A nanobody against a SiaC family phosphoprotein domain

The starting design is a 124-residue nanobody that lays CDR1 and CDR3 across a mostly helical face of its target, a SiaC family regulatory phosphoprotein domain-containing protein from an unclassified Bacteroidota bacterium. All structures and outcomes here are computed, with none measured in an experiment.

Target sequence: MENLIYKSTKSTPDINLDATNNLIEISGQSYPEDSTTFYQPVFSWIKEYLTQATSKVNVKFKLVYLNTSSSKCVMTILDMLEDAHAEGKEIVVNWHYDSENDAALESGEDFREDLDLNFNLVED

Starting nanobody: QVQLVESGGGLVQAGGSLRLSCAASRRFLFFDYVAWFRQAPGKEREFVAKINVDDDTTTYGDSVKGRFTISRDKGKNTVYLQMDSLKPEDTAVYYCAAIFLIDYEGFYFEKIYWGQGTQVTVSS

Backbone model:
Amino acid sequence: MENLIYKSTKSTPDINLDATNNLIEISGQSYPEDSTTFYQPVFSWIKEYLTQATSKVNVKFKLVYLNTSSSKCVMTILDMLEDAHAEGKEIVVNWHYDSENDAALESGEDFREDLDLNFNLVED
Amino acid sequence: QVQLVESGGGLVQAGGSLRLSCAASRRFLFFDYVAWFRQAPGKEREFVAKINVDDDTTTYGDSVKGRFTISRDKGKNTVYLQMDSLKPEDTAVYYCAAIFLIDYEGFYFEKIYWGQGTQVTVSS
């Protein structure tokens, strides 16, 4: 399947979805006017990828800011990964945060609290 | 693992009132609906009421319309069911459910999380 690559804008993150290398990477900040419209191609890509994935899936987040609607979209991605994990897929999520960014750390802790999958908080 | 905890059940005389509460480990903004269902002994689980998380619109089952009110406290991450004019027929275990559904441009994703339930008994 084709990779999905978006360059960041002022209000949207970098997206790097790479099926060949089993990478799901999202970084930067997210406050688009319509988060569902922005993230829908990401949801569709991840859904298709997870039906085919046979190797360890490596997921990286480095999100310095999320508005409420983007946080819902990130939780959707994590819940899709959680479902795949429950079906036996090997998935590692690394949530990166800068040491001075308490809000990013707190968001990572909040997302991790309700998940059984392998979710690491990584200080940069 | 998302957890929903119901409280406020108990024994009440017909014509009386009870207020049920549902608190969640995940913030309700991550869901589309929060709902109450009930199950009487020997019967199927019955829809009682739901509230849309985004705009607070409410929907009620025919058997409770006009007597029950669903509401929420955004500050406390809690949904309530105010039950007035209670009847013996309202005797059941009441379950809170948090519902997340995306059905957008060919993408479908649904999760329903259930509480363990709280008993309501209405004596004549």

Numbering runs sequentially along each chain, without an antibody scheme. In CDR1, Arg26, Phe30 and Asp32 meet the target around its Lys72, Met75 and Asp79. CDR3 spreads Phe100, Ile102, Tyr104, Phe107 and Phe109 over the target's helices, and its Lys111 pairs with the target's Asp83. Framework residues Gln1 and Ser25 hydrogen-bond to Asp114 in a target loop. Each candidate is built on the baseline, meaning the best design so far, and compared with it. Changed residues are always the nanobody's.

1. Tyr104→Leu + Gly106→Asp + Glu110→Gly, all in CDR3. Tyr104 rests on the target's Thr36 and Gln40 and hydrogen-bonds to its Thr37, while the other two have no steady partner. The combination is predicted to be helpful and becomes the baseline. Leu104 keeps the packing without the hydrogen bond, Asp106 grazes the target's Gln40 and Ser44, and Gly110 stays out of contact. The tyrosine hydroxyl seems dispensable, but the gain cannot be assigned to any one change.

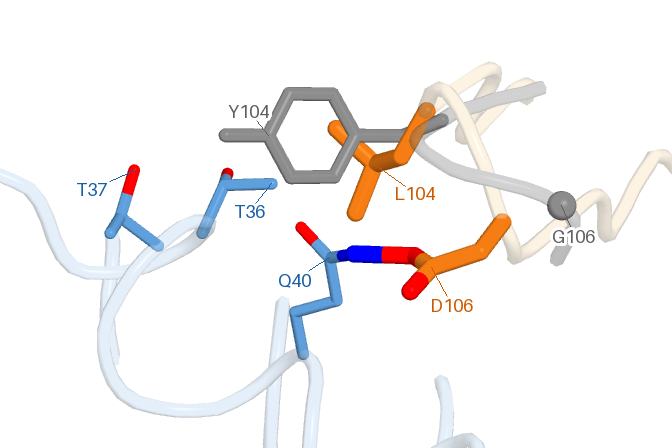
Tyr104→Leu and Gly106→Asp by the target's Thr36, Thr37 and Gln40, with old side chains gray, new ones orange and target residues blue. The close-ups each come from a single predicted structure, whose polar contacts are dashed; only those that persist from model to model count as bonds in the text.

2. Arg26→Ile, in CDR1. The arginine lies against the target's Met75, forms a salt bridge with Asp79 and makes a backbone hydrogen bond to Asp114. This change is predicted to be very harmful, leaving no reliable binding pose. Isoleucine is hydrophobic enough for a methionine neighbor, but probably lacks the reach and positive charge this acidic patch calls for.

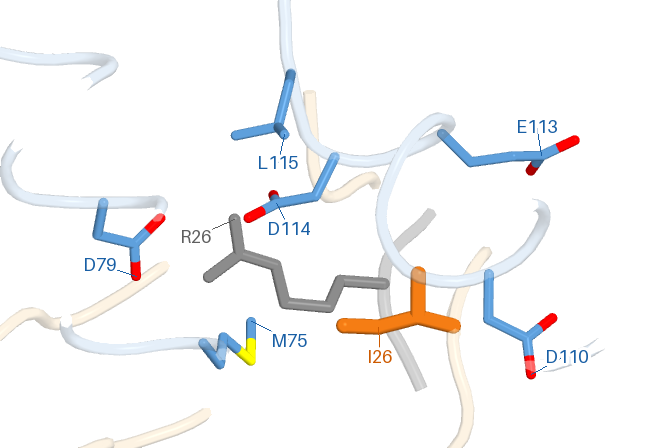
Arg26→Ile near the target's Met75, Asp79 and Asp114.

3. Leu104→Ile + Asp106→Ala + Phe109→Trp, in CDR3. Leu104 sits on the target's Thr36 and Gln40, Asp106 brushes Gln40 and Ser44, and Phe109 covers Thr76, Asp79 and Met80. Together they are predicted to be strongly harmful, and no dependable pose emerges. Tryptophan may be too bulky for that spot, though the other changes could contribute.

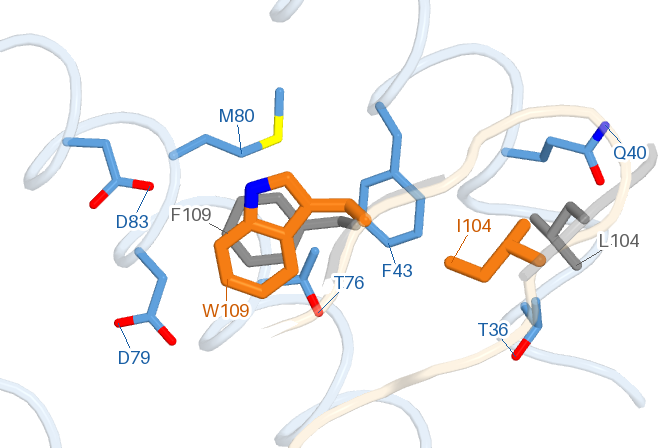
Phe109→Trp and Leu104→Ile, with target residues including Thr36, Gln40, Thr76 and Met80.

4. Leu29→Ile, in CDR1, where the leucine only skims the target's Lys72. The swap is predicted to be very helpful and is carried forward. Ile29 lightly touches the target's Thr68 and Lys72, while the hydrogen bonds from Ser25 and the Arg26 backbone to the target's Asp114 disappear. These contacts do not explain the gain. Possibly the β-branched side chain favors a better loop shape.

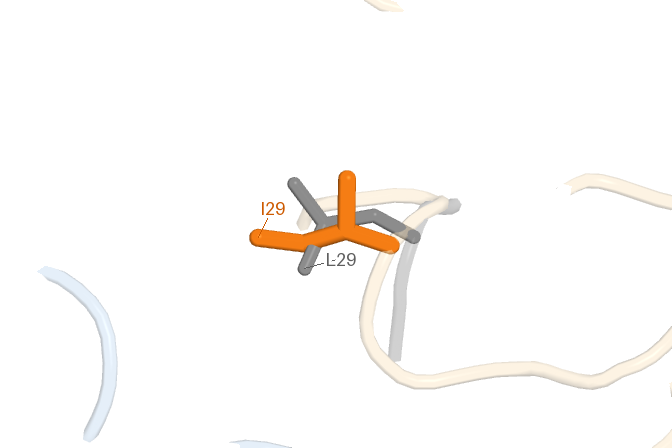
Leu29→Ile, with no target residue close enough to draw.

5. Val53→Gln + Phe107→Leu + Lys111→Met. Val53 in CDR2 grazes the target's Lys72. In CDR3, Phe107 nestles against the target's Phe43, Lys47 and Met80, and Lys111 pairs with Asp83. The set is predicted to be severely harmful, with no trustworthy placement. It removes both an aromatic ring and a salt bridge, and either loss could matter.

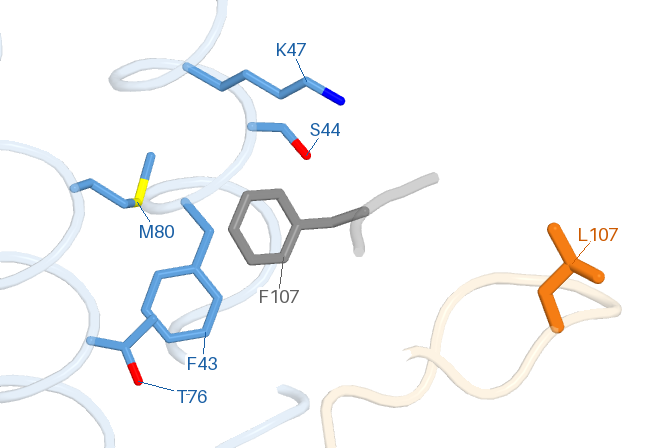
Phe107→Leu laid onto the earlier pose, by the target's Phe43, Lys47 and Met80.

6. Phe30→Val + Asp106→Asn + Tyr113→Glu. Phe30 in CDR1 contacts the target's Ser71, Met75 and Phe111. In CDR3, Asp106 brushes the target's Gln40 and Ser44, and Tyr113 brushes Asp79. This candidate is predicted to be very harmful, and its pose is uncertain. Valine may underfill the ring's site, and the new glutamate may repel the target's Asp79.

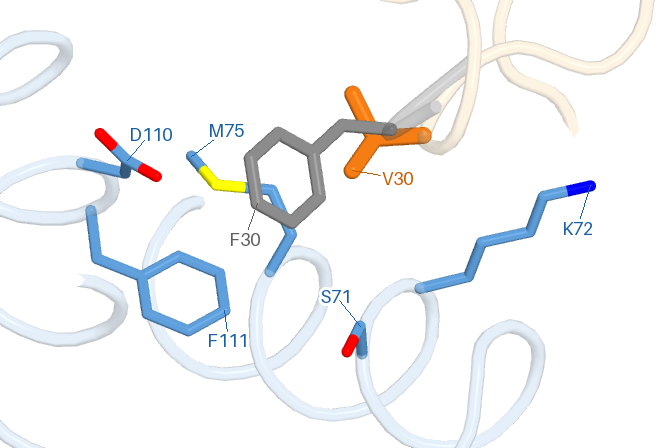
Phe30→Val near the target's Ser71, Met75 and Phe111.

7. Asp56→Gly, at a CDR2 position with no steady target contact. The change is predicted to be strongly harmful. Glycine makes no contact either, so the interface offers no explanation. Extra loop flexibility or the lost charge could be acting indirectly.

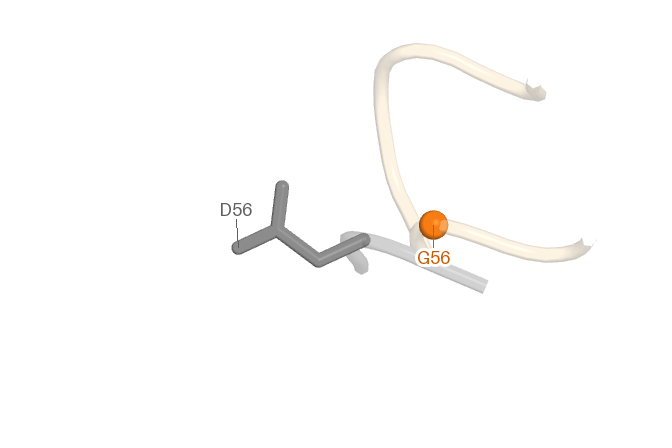
Asp56→Gly, with no target residue near enough to show.

8. Arg26→Asp + Phe30→Tyr + Phe107→Tyr. Arg26 now bridges the target's Asp79 and Asp114 while leaning on Met75. Phe30 meets the target's Ser71, Met75 and Phe111, and Phe107 its Phe43, Lys47 and Met80. The trio is predicted to be highly harmful, and no convincing pose remains. Putting an acid between two aspartates is a likely problem, especially given candidate 2, so the tyrosines cannot be judged separately.

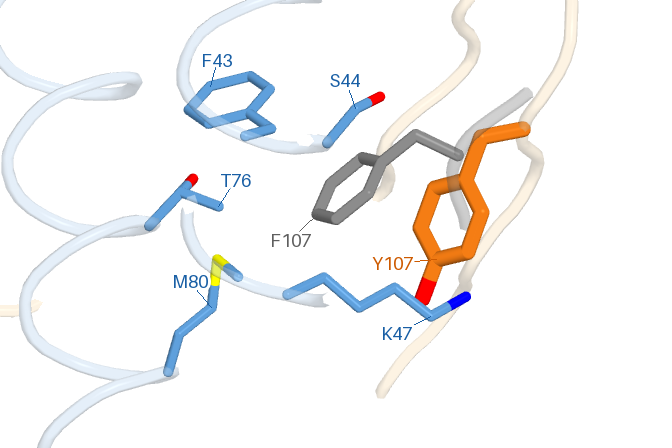
Phe107→Tyr laid onto the earlier pose, beside the target's Phe43, Lys47 and Met80.

9. Ile102→Val + Phe107→His + Phe109→Ile, in CDR3. Ile102 contacts the target's Phe43 and Thr76, and the two rings flank its Met80. These changes are predicted to be very harmful. Val102 only grazes the target's Thr76, and His107 and Ile109 have no steady partners. Leu104 shifts from the target's Thr36 and Gln40 to Phe43, Arg27 loses a salt bridge to the target's Asp110, and Val2 gains a backbone hydrogen bond to its Asp114. Smaller or more polar side chains apparently cannot hold the loop in place.

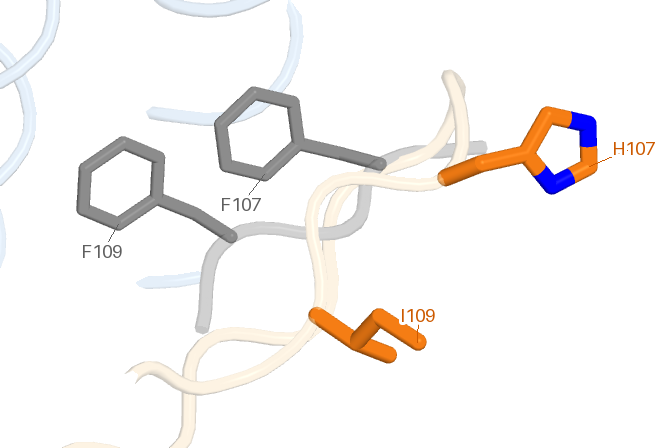
Phe107→His and Phe109→Ile, with the old binder laid onto the new pose and no target residue close enough to draw.

10. Lys111→Met, at the CDR3 lysine that pairs with the target's Asp83. Even alone, it is predicted to be severely harmful, giving no reliable pose. Methionine has similar length but no charge, which points to the salt bridge as the important feature. This change could by itself account for candidate 5.

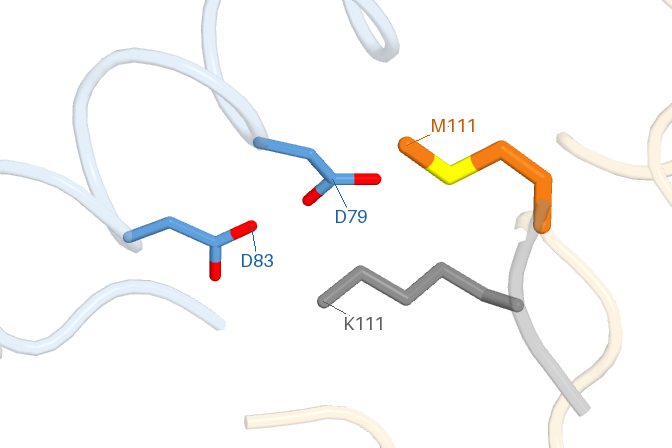
Lys111→Met near the target's Asp79 and Asp83.

11. Arg27→Ser + Phe31→Leu + Leu104→Glu. In CDR1, Arg27 pairs with the target's Asp110 and Phe31 makes a backbone hydrogen bond to its Lys72. Leu104 in CDR3 lies on the target's Thr36 and Gln40. The combination is predicted to be very harmful, with no clear docking position. A lost ion pair, a lost ring and a new charge at a packing site are all plausible causes.

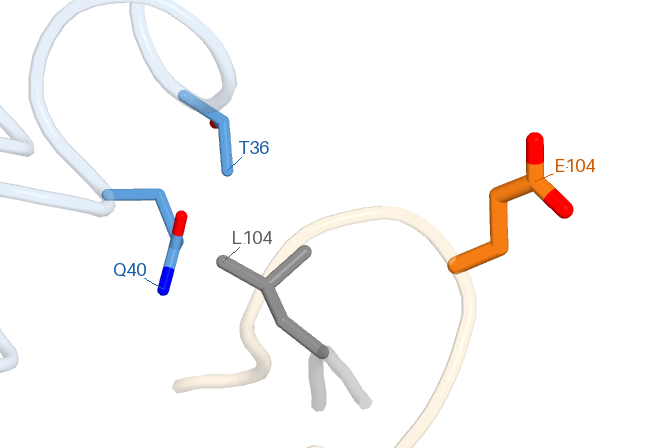
Leu104→Glu laid onto the earlier pose, by the target's Thr36 and Gln40.

12. Phe100→Ser, in CDR3, where the ring lies against the target's Lys72. This is predicted to be helpful, and it joins the baseline. Ser100 has no steady target contact, so direct interactions do not explain the improvement. A small side chain may leave the loops more room to settle around that lysine.

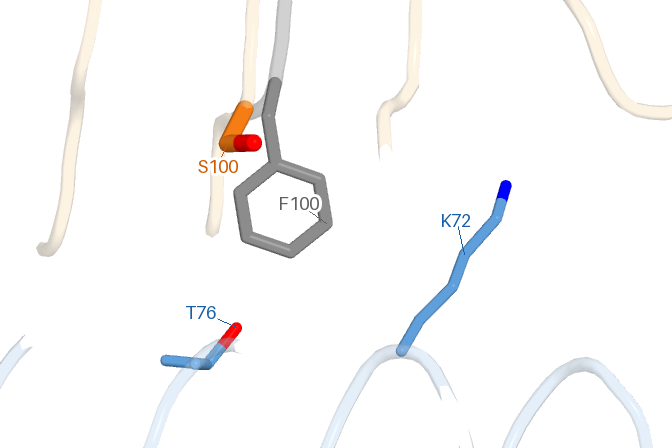
Phe100→Ser near the target's Lys72 and Thr76.

13. Phe30→Ile + Phe31→Tyr + Phe107→Ile. Phe30 touches the target's Ser71, Met75, Asp110 and Phe111, Phe31 bonds to its Lys72 through the backbone, and Phe107 sits on its Phe43, Lys47 and Met80. The set is predicted to be strongly harmful, and the pose becomes unreliable. Branched isoleucines may be poor substitutes for flat rings, though no change is isolated here.

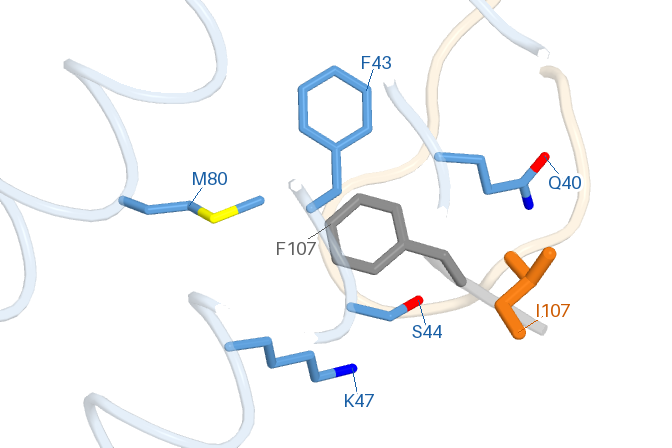
Phe107→Ile among the target's Phe43, Lys47 and Met80.

14. Tyr113→Arg, at the end of CDR3, where the tyrosine just reaches the target's Asp79. The change is predicted to be very harmful. Arg113 does form a salt bridge with Asp79, and Lys111 also comes up against it. However, Arg26 leaves the target's Asp79 and Met75 for its Glu113, and Phe30 loses the target's Ser71. The new arginine seems to compete for an aspartate already in use, unsettling CDR1.

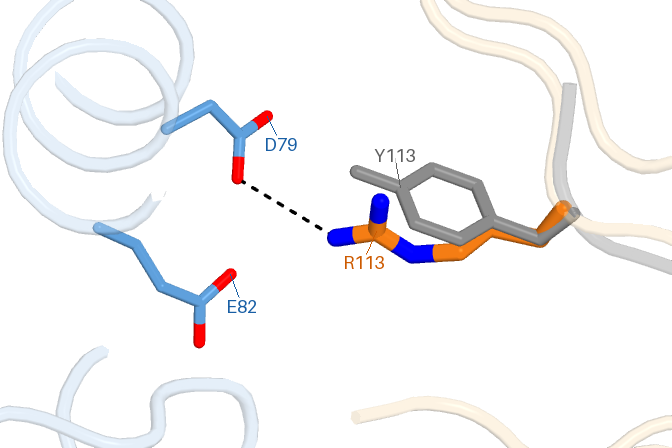
Tyr113→Arg beside the target's Asp79 and Glu82.

15. Phe109→Gln, at the CDR3 ring covering the target's Thr76, Asp79 and Met80. It is predicted to be harmful. Gln109 finds no steady partner, Leu104 leaves the target's Thr36 and Gln40, and Arg27 loses its bridge to the target's Asp110, while Ile102 picks up the target's Lys72 and Cys73. As tryptophan and isoleucine also appeared in poorer candidates, phenylalanine's particular size and shape probably help set the pose.

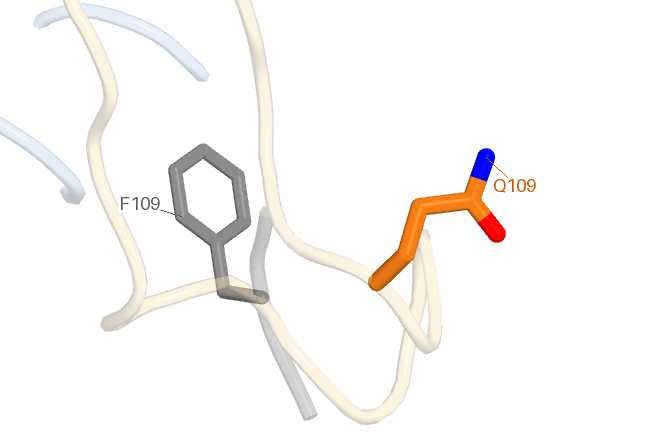
Phe109→Gln, with the old binder laid onto the new pose and no target residue near enough to show.

16. Phe31→Leu, in CDR1, where the contact is a backbone hydrogen bond to the target's Lys72. The swap is predicted to be highly harmful, with no dependable pose. Leucine has the same backbone groups, so the ring may be supporting the loop from within. This change could alone explain candidate 11.

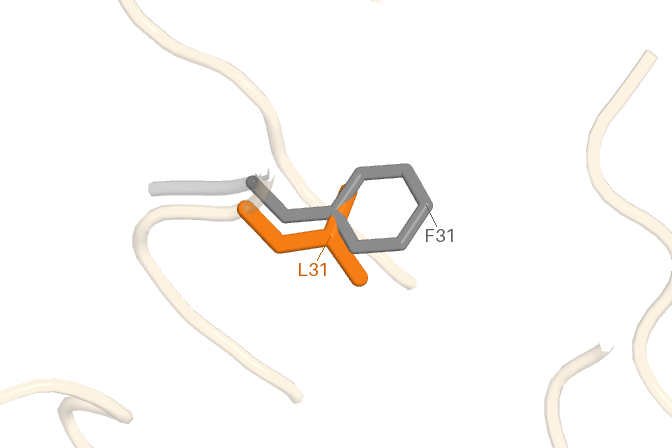
Phe31→Leu, with no target residue within drawing range.

The best design overall is candidate 12, carrying Leu29→Ile + Phe100→Ser + Tyr104→Leu + Gly106→Asp + Glu110→Gly. It is predicted to be far better than the start, with a confidently modelled interface.

Final nanobody: QVQLVESGGGLVQAGGSLRLSCAASRRFIFFDYVAWFRQAPGKEREFVAKINVDDDTTTYGDSVKGRFTISRDKGKNTVYLQMDSLKPEDTAVYYCAAISLIDLEDFYFGKIYWGQGTQVTVSS

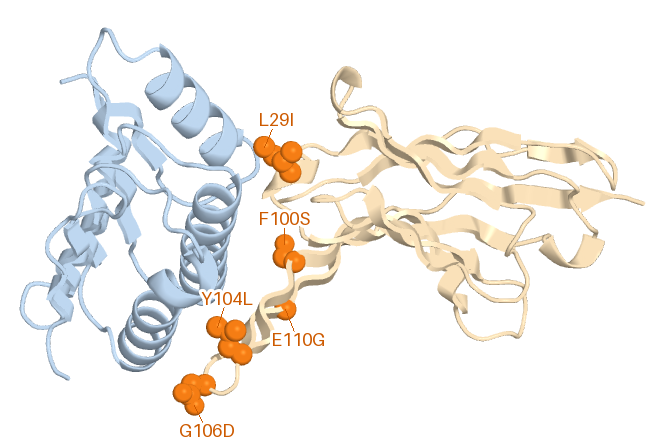
The final complex, with the target pale blue, the nanobody pale orange and side chains that differ from the start as orange spheres.

For this target, the predictions favor hydrophobic packing surrounded by matched charges. The nanobody's Phe107 and Phe109 flank the target's Met80, Ile102 meets its Phe43 and Thr76, Leu104 its Thr36 and Gln40, and Phe30 its Met75 and Phe111. Of these, only Phe109 was changed alone, so the case for the others is less direct.

Positive side chains are favored at nanobody position 26, facing the target's Asp79 and Asp114, and at 111, facing its Asp83. Arg27 adds a bridge to the target's Asp110, while the nanobody's Asp32 and Asp54 pair with the target's Lys72.

The predictions also favor Ile29, a small Ser100, and keeping Phe31 and Asp56, although their side chains touch the target little or not at all. They argue against neutralizing Arg26 or Lys111, making position 109 polar, or adding an arginine at 113 that competes for the target's Asp79.